The target is mini-ribonuclease 3 from an uncultured Romboutsia species, possibly a single domain of it: HKSAVKYVNAKAQATIIHNIENQLTEDELRIYKRGRNQKSHTSPKNADIIDYKHATGFEALIGYLYLDKNYERLDYIISEGIKIIENNM

The starting binder is an antibody Fv: VH: EVQLVESGGGLVQPGGSLRLSCAASGFNILFAIIHWVRQAPGKGLEWVASILSLLDFTSYADSVKGRFTISADTSKNTAYLQMNSLRAEDTAVYYCARRSLSEPNGPVDYWGQGTLVTVSS VL: DIQMTQSPSSLSASVGDRVTITCRASQSISDRLAWYQQKPGKAPKLLIYSASSLQSGVPSRFSGSRSGTDFTLTISSLQPEDFATYYCQQYLYIVATGLTFGQGTKVEIK

Backbone model:
Amino acid sequence: HKSAVKYVNAKAQATIIHNIENQLTEDELRIYKRGRNQKSHTSPKNADIIDYKHATGFEALIGYLYLDKNYERLDYIISEGIKIIENNM
Amino acid sequence: EVQLVESGGGLVQPGGSLRLSCAASGFNILFAIIHWVRQAPGKGLEWVASILSLLDFTSYADSVKGRFTISADTSKNTAYLQMNSLRAEDTAVYYCARRSLSEPNGPVDYWGQGTLVTVSS
Amino acid sequence: DIQMTQSPSSLSASVGDRVTITCRASQSISDRLAWYQQKPGKAPKLLIYSASSLQSGVPSRFSGSRSGTDFTLTISSLQPEDFATYYCQQYLYIVATGLTFGQGTKVEIK
């Protein structure tokens, strides 16, 4: 079920960004917030839309770093995210 | 115990399609990178495609772009390689391999045993 | 793109010999270099990661080293079970550079 699978990814991404938000640079935070605040897209439930908004912002940040070829920063964020998720398990 | 089991290989004619599966156990593919790596008879290892499901990141070798699609179903802990417009030079053993993200920049540490794809008239 | 140039393509050696295989990266990859052993009909097996760290269960006769962009796999005393093909592989970035393997070195035991 695609909606359930996407919700699991979005919840993980939202958890990551909540824990690293204070480590973002001003430019990174601006990109994240702009992506977070875009108009809603399809989600399974109203309670889930907050997670999807945070996940959308996180994806915008990741996309920005990738297109900017800032691979060291991208790797740092991915690695910290994995640590955060593994510690919550 | 970490295991990767490939399936779906076989004989197919040029221009045909196959879908390979990589069933993972002992870890959650959401937090790993899954690679497809192939090896033509008597040749070296050639990276084909990668997916990091956490970020919906996919990447492809130039030799397969536009023809192959990597995907994953995290609810089944399984990755897939959809191979279209197959050519004789795609004949190879296809391995599924894991790159652990538990340590930053970890190596490919586990491989499946491979599934043979033969593209022949 | 990161190129890995591996040499030699093949070598023959006797049991007990010291064997050295080299791999050169086209740019800095830090210590993000792995070595794999592959026997006929089998999947590759990780030997060395982070250029010089020995994977669990791998005999201590295997070692790896780095000098800049040059990497070396050494087998200090070749054993009959070491007949195989060896590959180096870079893993510098998590998603950005894909994987790049060296061309392989076939080690034949006389």

The site is helical. It offers greasy side chains such as Ile16, Phe58, Ile62, Ile78 and Ile82, bordered by Asn9, Gln13, Tyr71, Asp75 and Glu86. Numbering runs sequentially along each chain, without an antibody scheme. Binder residues are marked heavy-chain or light-chain, and unmarked ones are the target's.

Every structure and outcome here is a computed view of the interface, with no laboratory measurement behind it. Each round alters the parent, the best design so far.

Problem: Rate heavy-chain leucine 30 to glutamate and serine 53 to leucine as changes to predicted binding.

Solution: Beneficial, by prediction, and both carry forward. Heavy-chain Glu30 only grazes Asn9, while heavy-chain Leu53 keeps the backbone hydrogen bond to it, which needs no particular side chain. Nearby, heavy-chain Phe31 gains Ala12 and heavy-chain Leu101 forms a backbone hydrogen bond to Ser79, though packing on Ile78 and Tyr66 is reduced. Any benefit may be indirect.

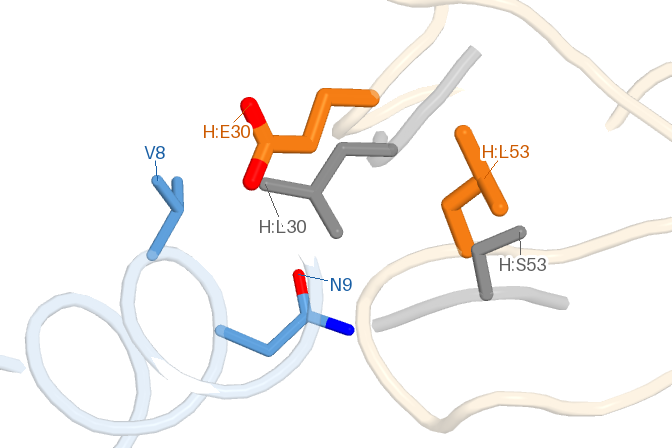
Heavy-chain serine 53 to leucine and leucine 30 to glutamate near Val8 and Asn9, with old side chains gray, new ones orange and target residues blue. Dashes in these pictures mark polar contacts in a single prediction; some don't hold up in repeat predictions, and the text doesn't count them.

Problem: Which is predicted to bind more tightly, the parent or a variant with heavy-chain asparagine 28 to threonine, light-chain alanine 96 to histidine and light-chain glycine 98 to glutamate?

Solution: The variant is predicted to, and becomes the parent. The changed residues explain little: heavy-chain Thr28 still brushes Met89, light-chain His96 still rests on Tyr71, and light-chain Glu98 has no lasting contact. Elsewhere the previous round's new contacts fade, but heavy-chain Leu101 gains Ile78, and heavy-chain Ser102 meets Ile82 and hydrogen-bonds to Glu86.

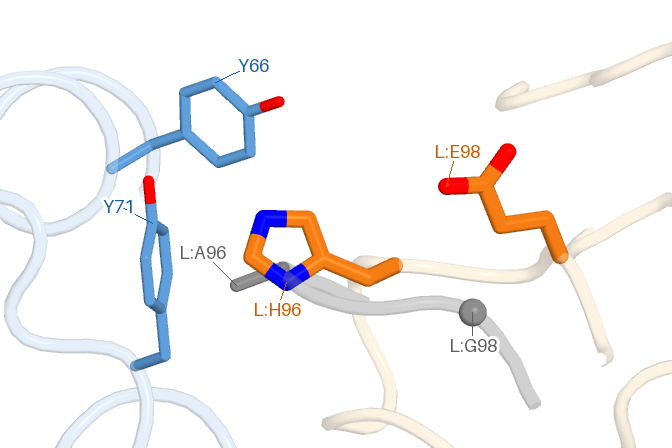
Light-chain alanine 96 to histidine and glycine 98 to glutamate, with Tyr66 and Tyr71.

Problem: What is expected from heavy-chain glutamate 30 to isoleucine, heavy-chain phenylalanine 31 to tyrosine and light-chain leucine 92 to glycine?

Solution: Probably improved binding in the model, so all three are kept. Heavy-chain Ile30 gives up a hydrogen bond to the Asn9 backbone but adds Ala12 to its packing on Val8 and Asn9. Heavy-chain Tyr31 holds Ile82 and Ile85 and trades Glu86 for Ala12. Fuller cover of this nonpolar patch plausibly helps. Light-chain position 92 has no steady contact before or after.

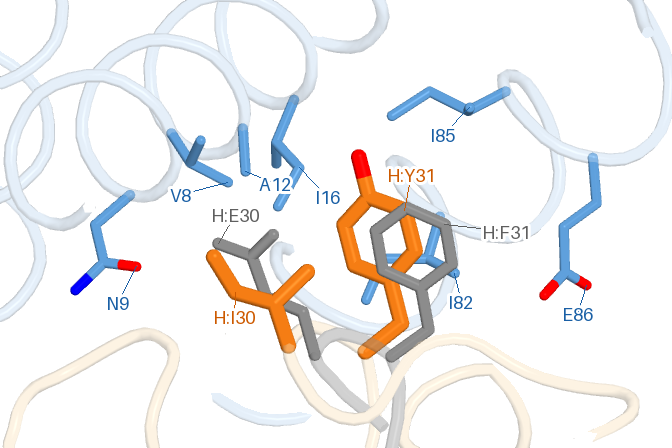
Heavy-chain phenylalanine 31 to tyrosine and glutamate 30 to isoleucine, with Val8, Asn9, Ala12, Ile82 and Ile85.

Problem: How do heavy-chain leucine 53 to isoleucine, leucine 55 to isoleucine and leucine 101 to lysine rate?

Solution: Very harmful, by prediction, so the parent stays. Heavy-chain Ile53 makes a backbone hydrogen bond to Asn9, and heavy-chain Ile55 swaps Ile62 for Phe58. Heavy-chain Lys101 leaves Ile78 and Ile82 for Glu86, and light-chain Arg32 loses its salt bridge to Asp75. Replacing the leucine that covers those isoleucines with a charge is a likely cost.

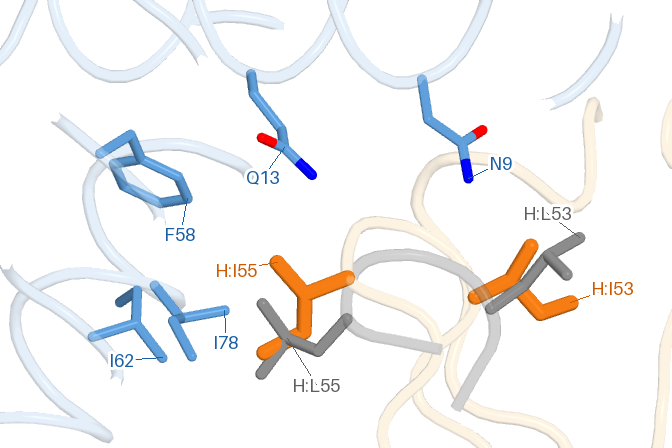
Heavy-chain leucines 55 and 53, each to isoleucine, with Asn9, Phe58 and Ile62.

Problem: Is the parent or a variant with heavy-chain isoleucine 30 to tyrosine and light-chain tyrosine 93 to lysine expected to bind more tightly?

Solution: The parent, by a wide predicted margin. Heavy-chain Tyr30 hydrogen-bonds to Asn9 but loses Val8. Light-chain Lys93 still lies against Tyr71, Glu72 and Asp75, yet forms no salt bridge, and the one from light-chain Arg32 disappears. A flexible lysine may replace a flat ring poorly, even beside acids.

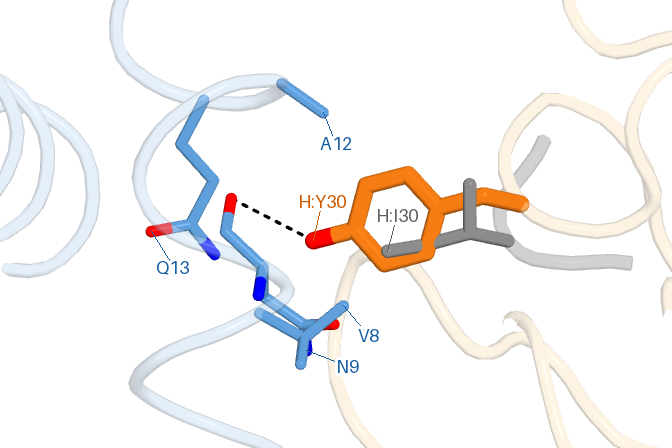
Heavy-chain isoleucine 30 to tyrosine, with Val8, Asn9 and Ala12.

Problem: What should follow from heavy-chain phenylalanine 57 to histidine, heavy-chain leucine 101 to isoleucine and light-chain isoleucine 94 to lysine?

Solution: Much weaker predicted binding. Heavy-chain His57 loses a faint contact with Tyr66, while heavy-chain Ile101 keeps Ile78 and Ile82. Light-chain Lys94 retains its contacts and adds a salt bridge to Asp75, but placing a charge against Ile78 may cost more than that earns. Heavy-chain Ile30 and Pro104 also lose some packing.

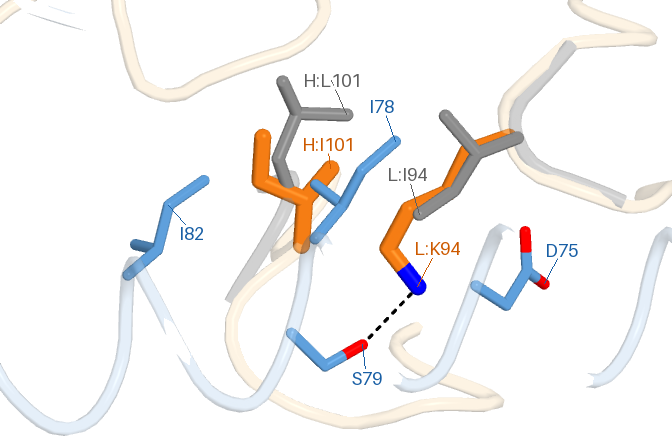
Light-chain isoleucine 94 to lysine and heavy-chain leucine 101 to isoleucine, with Asp75, Ile78 and Ile82.

Problem: Rate heavy-chain leucine 55 to isoleucine, heavy-chain leucine 101 to arginine and light-chain tyrosine 93 to leucine.

Solution: Strongly harmful, the model suggests. Heavy-chain Ile55 moves from Ile62 to Ile78, and light-chain Leu93 keeps the tyrosine's neighbors. Heavy-chain Arg101 abandons Ile78 and Ile82 to form a salt bridge with Glu86, while light-chain Arg32 loses its own. The new ion pair apparently cannot offset the losses.

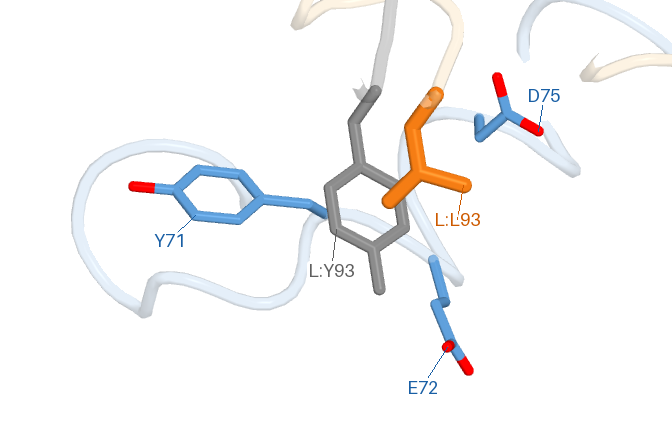
Light-chain tyrosine 93 to leucine, with Tyr71, Glu72 and Asp75.

Problem: Which is predicted to hold on better, the parent or a variant with heavy-chain aspartate 56 to glycine, light-chain tyrosine 93 to phenylalanine and light-chain histidine 96 to proline?

Solution: The parent is predicted to. Heavy-chain Gly56 loses only a glancing contact with Asn9, and light-chain Phe93 packs as the tyrosine does. However, light-chain Pro96 and Val95 both come away from Tyr71, perhaps because proline constrains the loop.

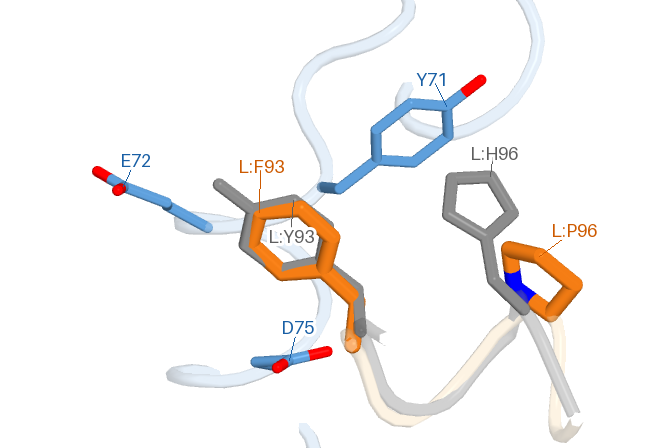
Light-chain tyrosine 93 to phenylalanine and histidine 96 to proline, with Tyr71, Glu72 and Asp75.

Problem: What is the expected outcome of heavy-chain leucine 101 to lysine, light-chain tyrosine 93 to phenylalanine and light-chain isoleucine 94 to threonine?

Solution: Greatly diminished binding in the model. Light-chain Phe93 keeps its contacts, and light-chain Thr94 stays on Ile78, replacing packing on Asp75 with another hydrogen bond. Heavy-chain Lys101 again deserts Ile78 and Ile82 for Glu86. The recurrence points to that position, although it never changes alone.

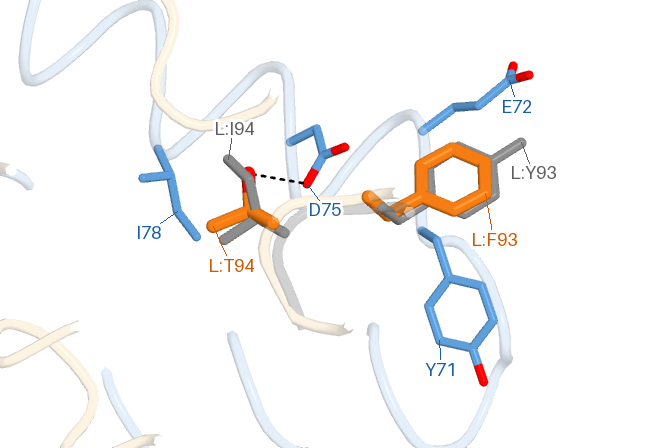
Light-chain tyrosine 93 to phenylalanine and isoleucine 94 to threonine, with Tyr71, Asp75 and Ile78.

Problem: How would you rate heavy-chain tyrosine 31 to lysine, heavy-chain serine 102 to isoleucine and light-chain tyrosine 93 to alanine?

Solution: Most likely harmful, as modelled. Heavy-chain Lys31 gains a salt bridge to Glu86 but loses Ala12 and Ile85. Heavy-chain Ile102 sits more firmly on Ile82, Lys83 and Glu86, whereas light-chain Ala93 scarcely reaches Tyr71 and Asp75. Removing the rings seems to outweigh the gains.

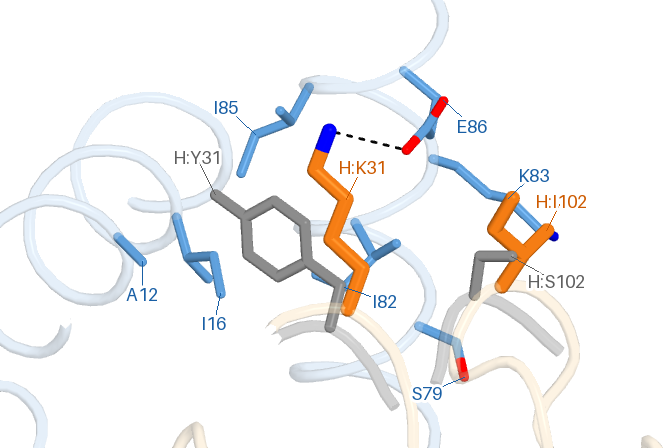
Heavy-chain tyrosine 31 to lysine and serine 102 to isoleucine, with Ala12, Ile82, Lys83, Ile85 and Glu86.

Problem: Compare the parent with a variant carrying light-chain tyrosine 93 to asparagine and valine 95 to glutamate: which is expected to bind more tightly?

Solution: The prediction favors the parent. Light-chain Asn93 hydrogen-bonds to Asp75 but loses Glu72. Light-chain Glu95 keeps Tyr66 and Tyr71, loses Leu74 and brings a negative charge near Asp75, while light-chain Ile94 slips off Ile78. Repulsion and thinner packing could both contribute.

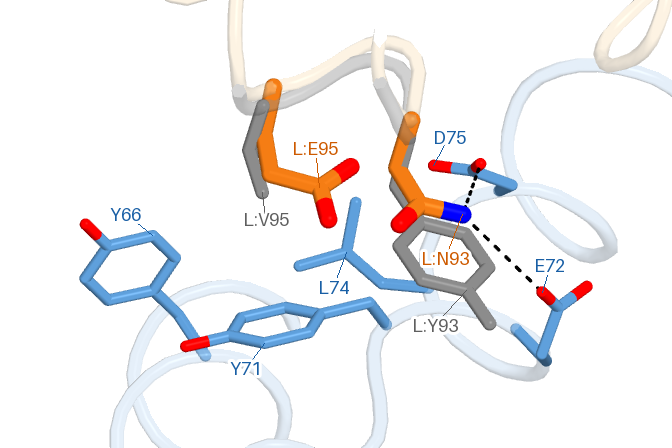
Light-chain valine 95 to glutamate and tyrosine 93 to asparagine, with Tyr66, Tyr71, Leu74 and Asp75.

Problem: What is expected from heavy-chain isoleucine 30 to threonine, aspartate 56 to valine and leucine 101 to isoleucine?

Solution: Predicted binding is about unchanged, and the parent stays. Heavy-chain Thr30 loses most of its packing, heavy-chain Val56 still skims Asn9, and heavy-chain Ile101 holds Ile82 but not Ile78. New contacts with Lys83, including a salt bridge from heavy-chain Glu103, may compensate. This suggests that the earlier large drop with heavy-chain Ile101 owed more to its accompanying changes.

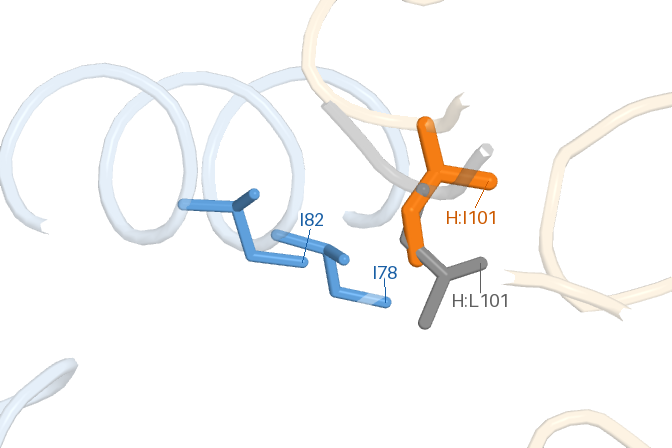
Heavy-chain leucine 101 to isoleucine, with Ile78 and Ile82.

Problem: Rate heavy-chain isoleucine 30 to threonine, tyrosine 31 to serine and leucine 54 to phenylalanine.

Solution: Harmful, by prediction, and the binder shifts on the target. Heavy-chain Thr30 leaves Val8, Asn9 and Ala12, and heavy-chain Ser31 keeps only Ile82. Heavy-chain Phe54 moves to Phe58, Ile78 and Ile82, giving up Ala12, Gln13 and Ile16 along with the backbone hydrogen bond to Gln13. Losing hold of that helix is a plausible cause.

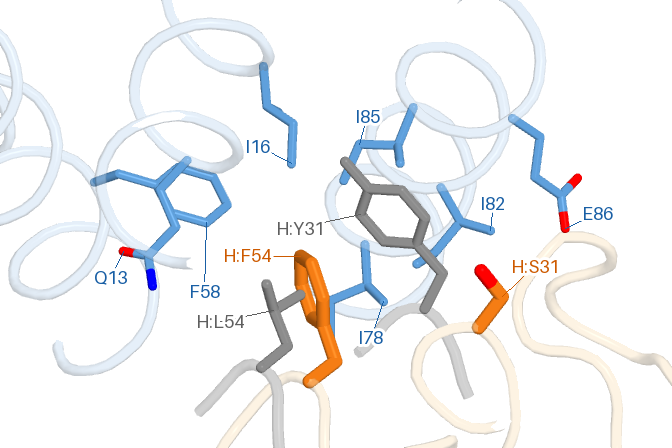
Heavy-chain leucine 54 to phenylalanine and tyrosine 31 to serine, with Gln13, Ile16, Phe58, Ile78 and Ile82.

Problem: Is the predicted tighter binder the parent or a variant with heavy-chain tyrosine 31 to glutamate, aspartate 56 to isoleucine and serine 102 to asparagine?

Solution: The parent, as computed. Heavy-chain Glu31 keeps Ile85 but loses Ala12 and Ile82, and sits near the like-charged Glu86. Heavy-chain Ile56 remains marginal beside Asn9. Heavy-chain Asn102 hydrogen-bonds to Glu86, seemingly too little to replace the ring's packing.

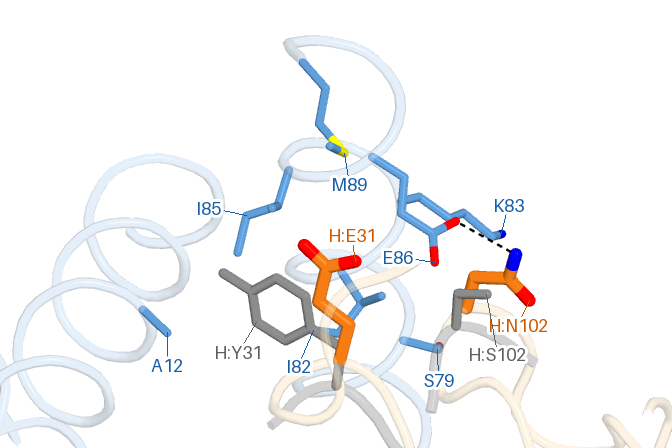
Heavy-chain tyrosine 31 to glutamate and serine 102 to asparagine, with Ala12, Ile82, Ile85 and Glu86.

Problem: What should come of heavy-chain aspartate 56 to glutamate and proline 104 to leucine?

Solution: Little change in predicted binding, so neither is kept. The longer heavy-chain Glu56 hydrogen-bonds to Asn9, and heavy-chain Leu104 adds Tyr76 to its contacts with Asp75 and Ser79. Light-chain Arg32 loses its salt bridge, so gains and losses may cancel.

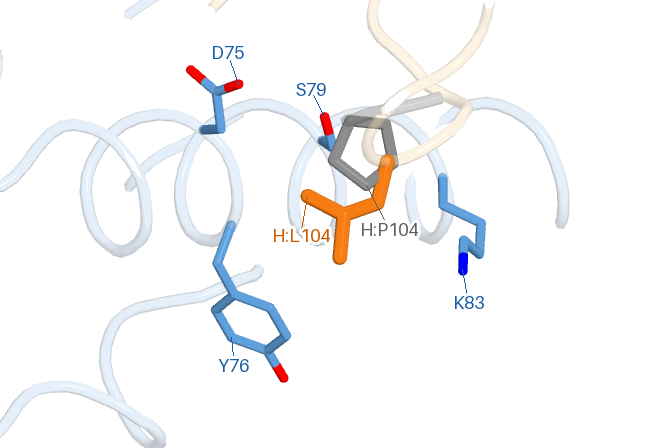
Heavy-chain proline 104 to leucine, with Asp75, Tyr76 and Ser79.

The best design overall comes from the third round and carries the changes of the first three. It is predicted to bind far better than the start, with moderate confidence in its interface: VH: EVQLVESGGGLVQPGGSLRLSCAASGFTIIYAIIHWVRQAPGKGLEWVASILLLLDFTSYADSVKGRFTISADTSKNTAYLQMNSLRAEDTAVYYCARRSLSEPNGPVDYWGQGTLVTVSS VL: DIQMTQSPSSLSASVGDRVTITCRASQSISDRLAWYQQKPGKAPKLLIYSASSLQSGVPSRFSGSRSGTDFTLTISSLQPEDFATYYCQQYGYIVHTELTFGQGTKVEIK

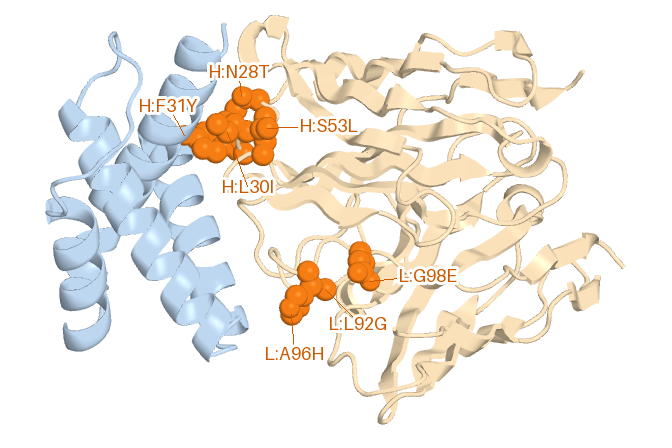
The final complex, with the target pale blue, the binder pale orange and side chains that differ from the start as orange spheres.

What does this target want? Since changes always come in groups, each position's role is inferred, but the predictions favor broad nonpolar cover. That means heavy-chain Ile30 on Val8, Asn9 and Ala12, an aromatic ring at heavy-chain 31 spanning Ala12, Ile82 and Ile85, and leucine or perhaps isoleucine at heavy-chain 101 over Ile78 and Ile82. Heavy-chain Leu54 fits Ala12 and Ile16 while its backbone bonds to Gln13, and heavy-chain Leu55 covers Ile62.

Around Tyr71 and Asp75, they favor light-chain Tyr93 and His96, with nonpolar light-chain Ile94 and Val95 reaching Ile78 and Leu74. Asp75 takes a backbone hydrogen bond from light-chain Ile94 and a salt bridge from light-chain Arg32. Heavy-chain positions 56 and 104 appear more forgiving.

The predictions disfavor trading packing for charge at heavy-chain 31 or 101 or light-chain 94, even when a salt bridge forms. They also disfavor acids placed beside Asp75 or Glu86, and changes that pull the light-chain loop off Tyr71.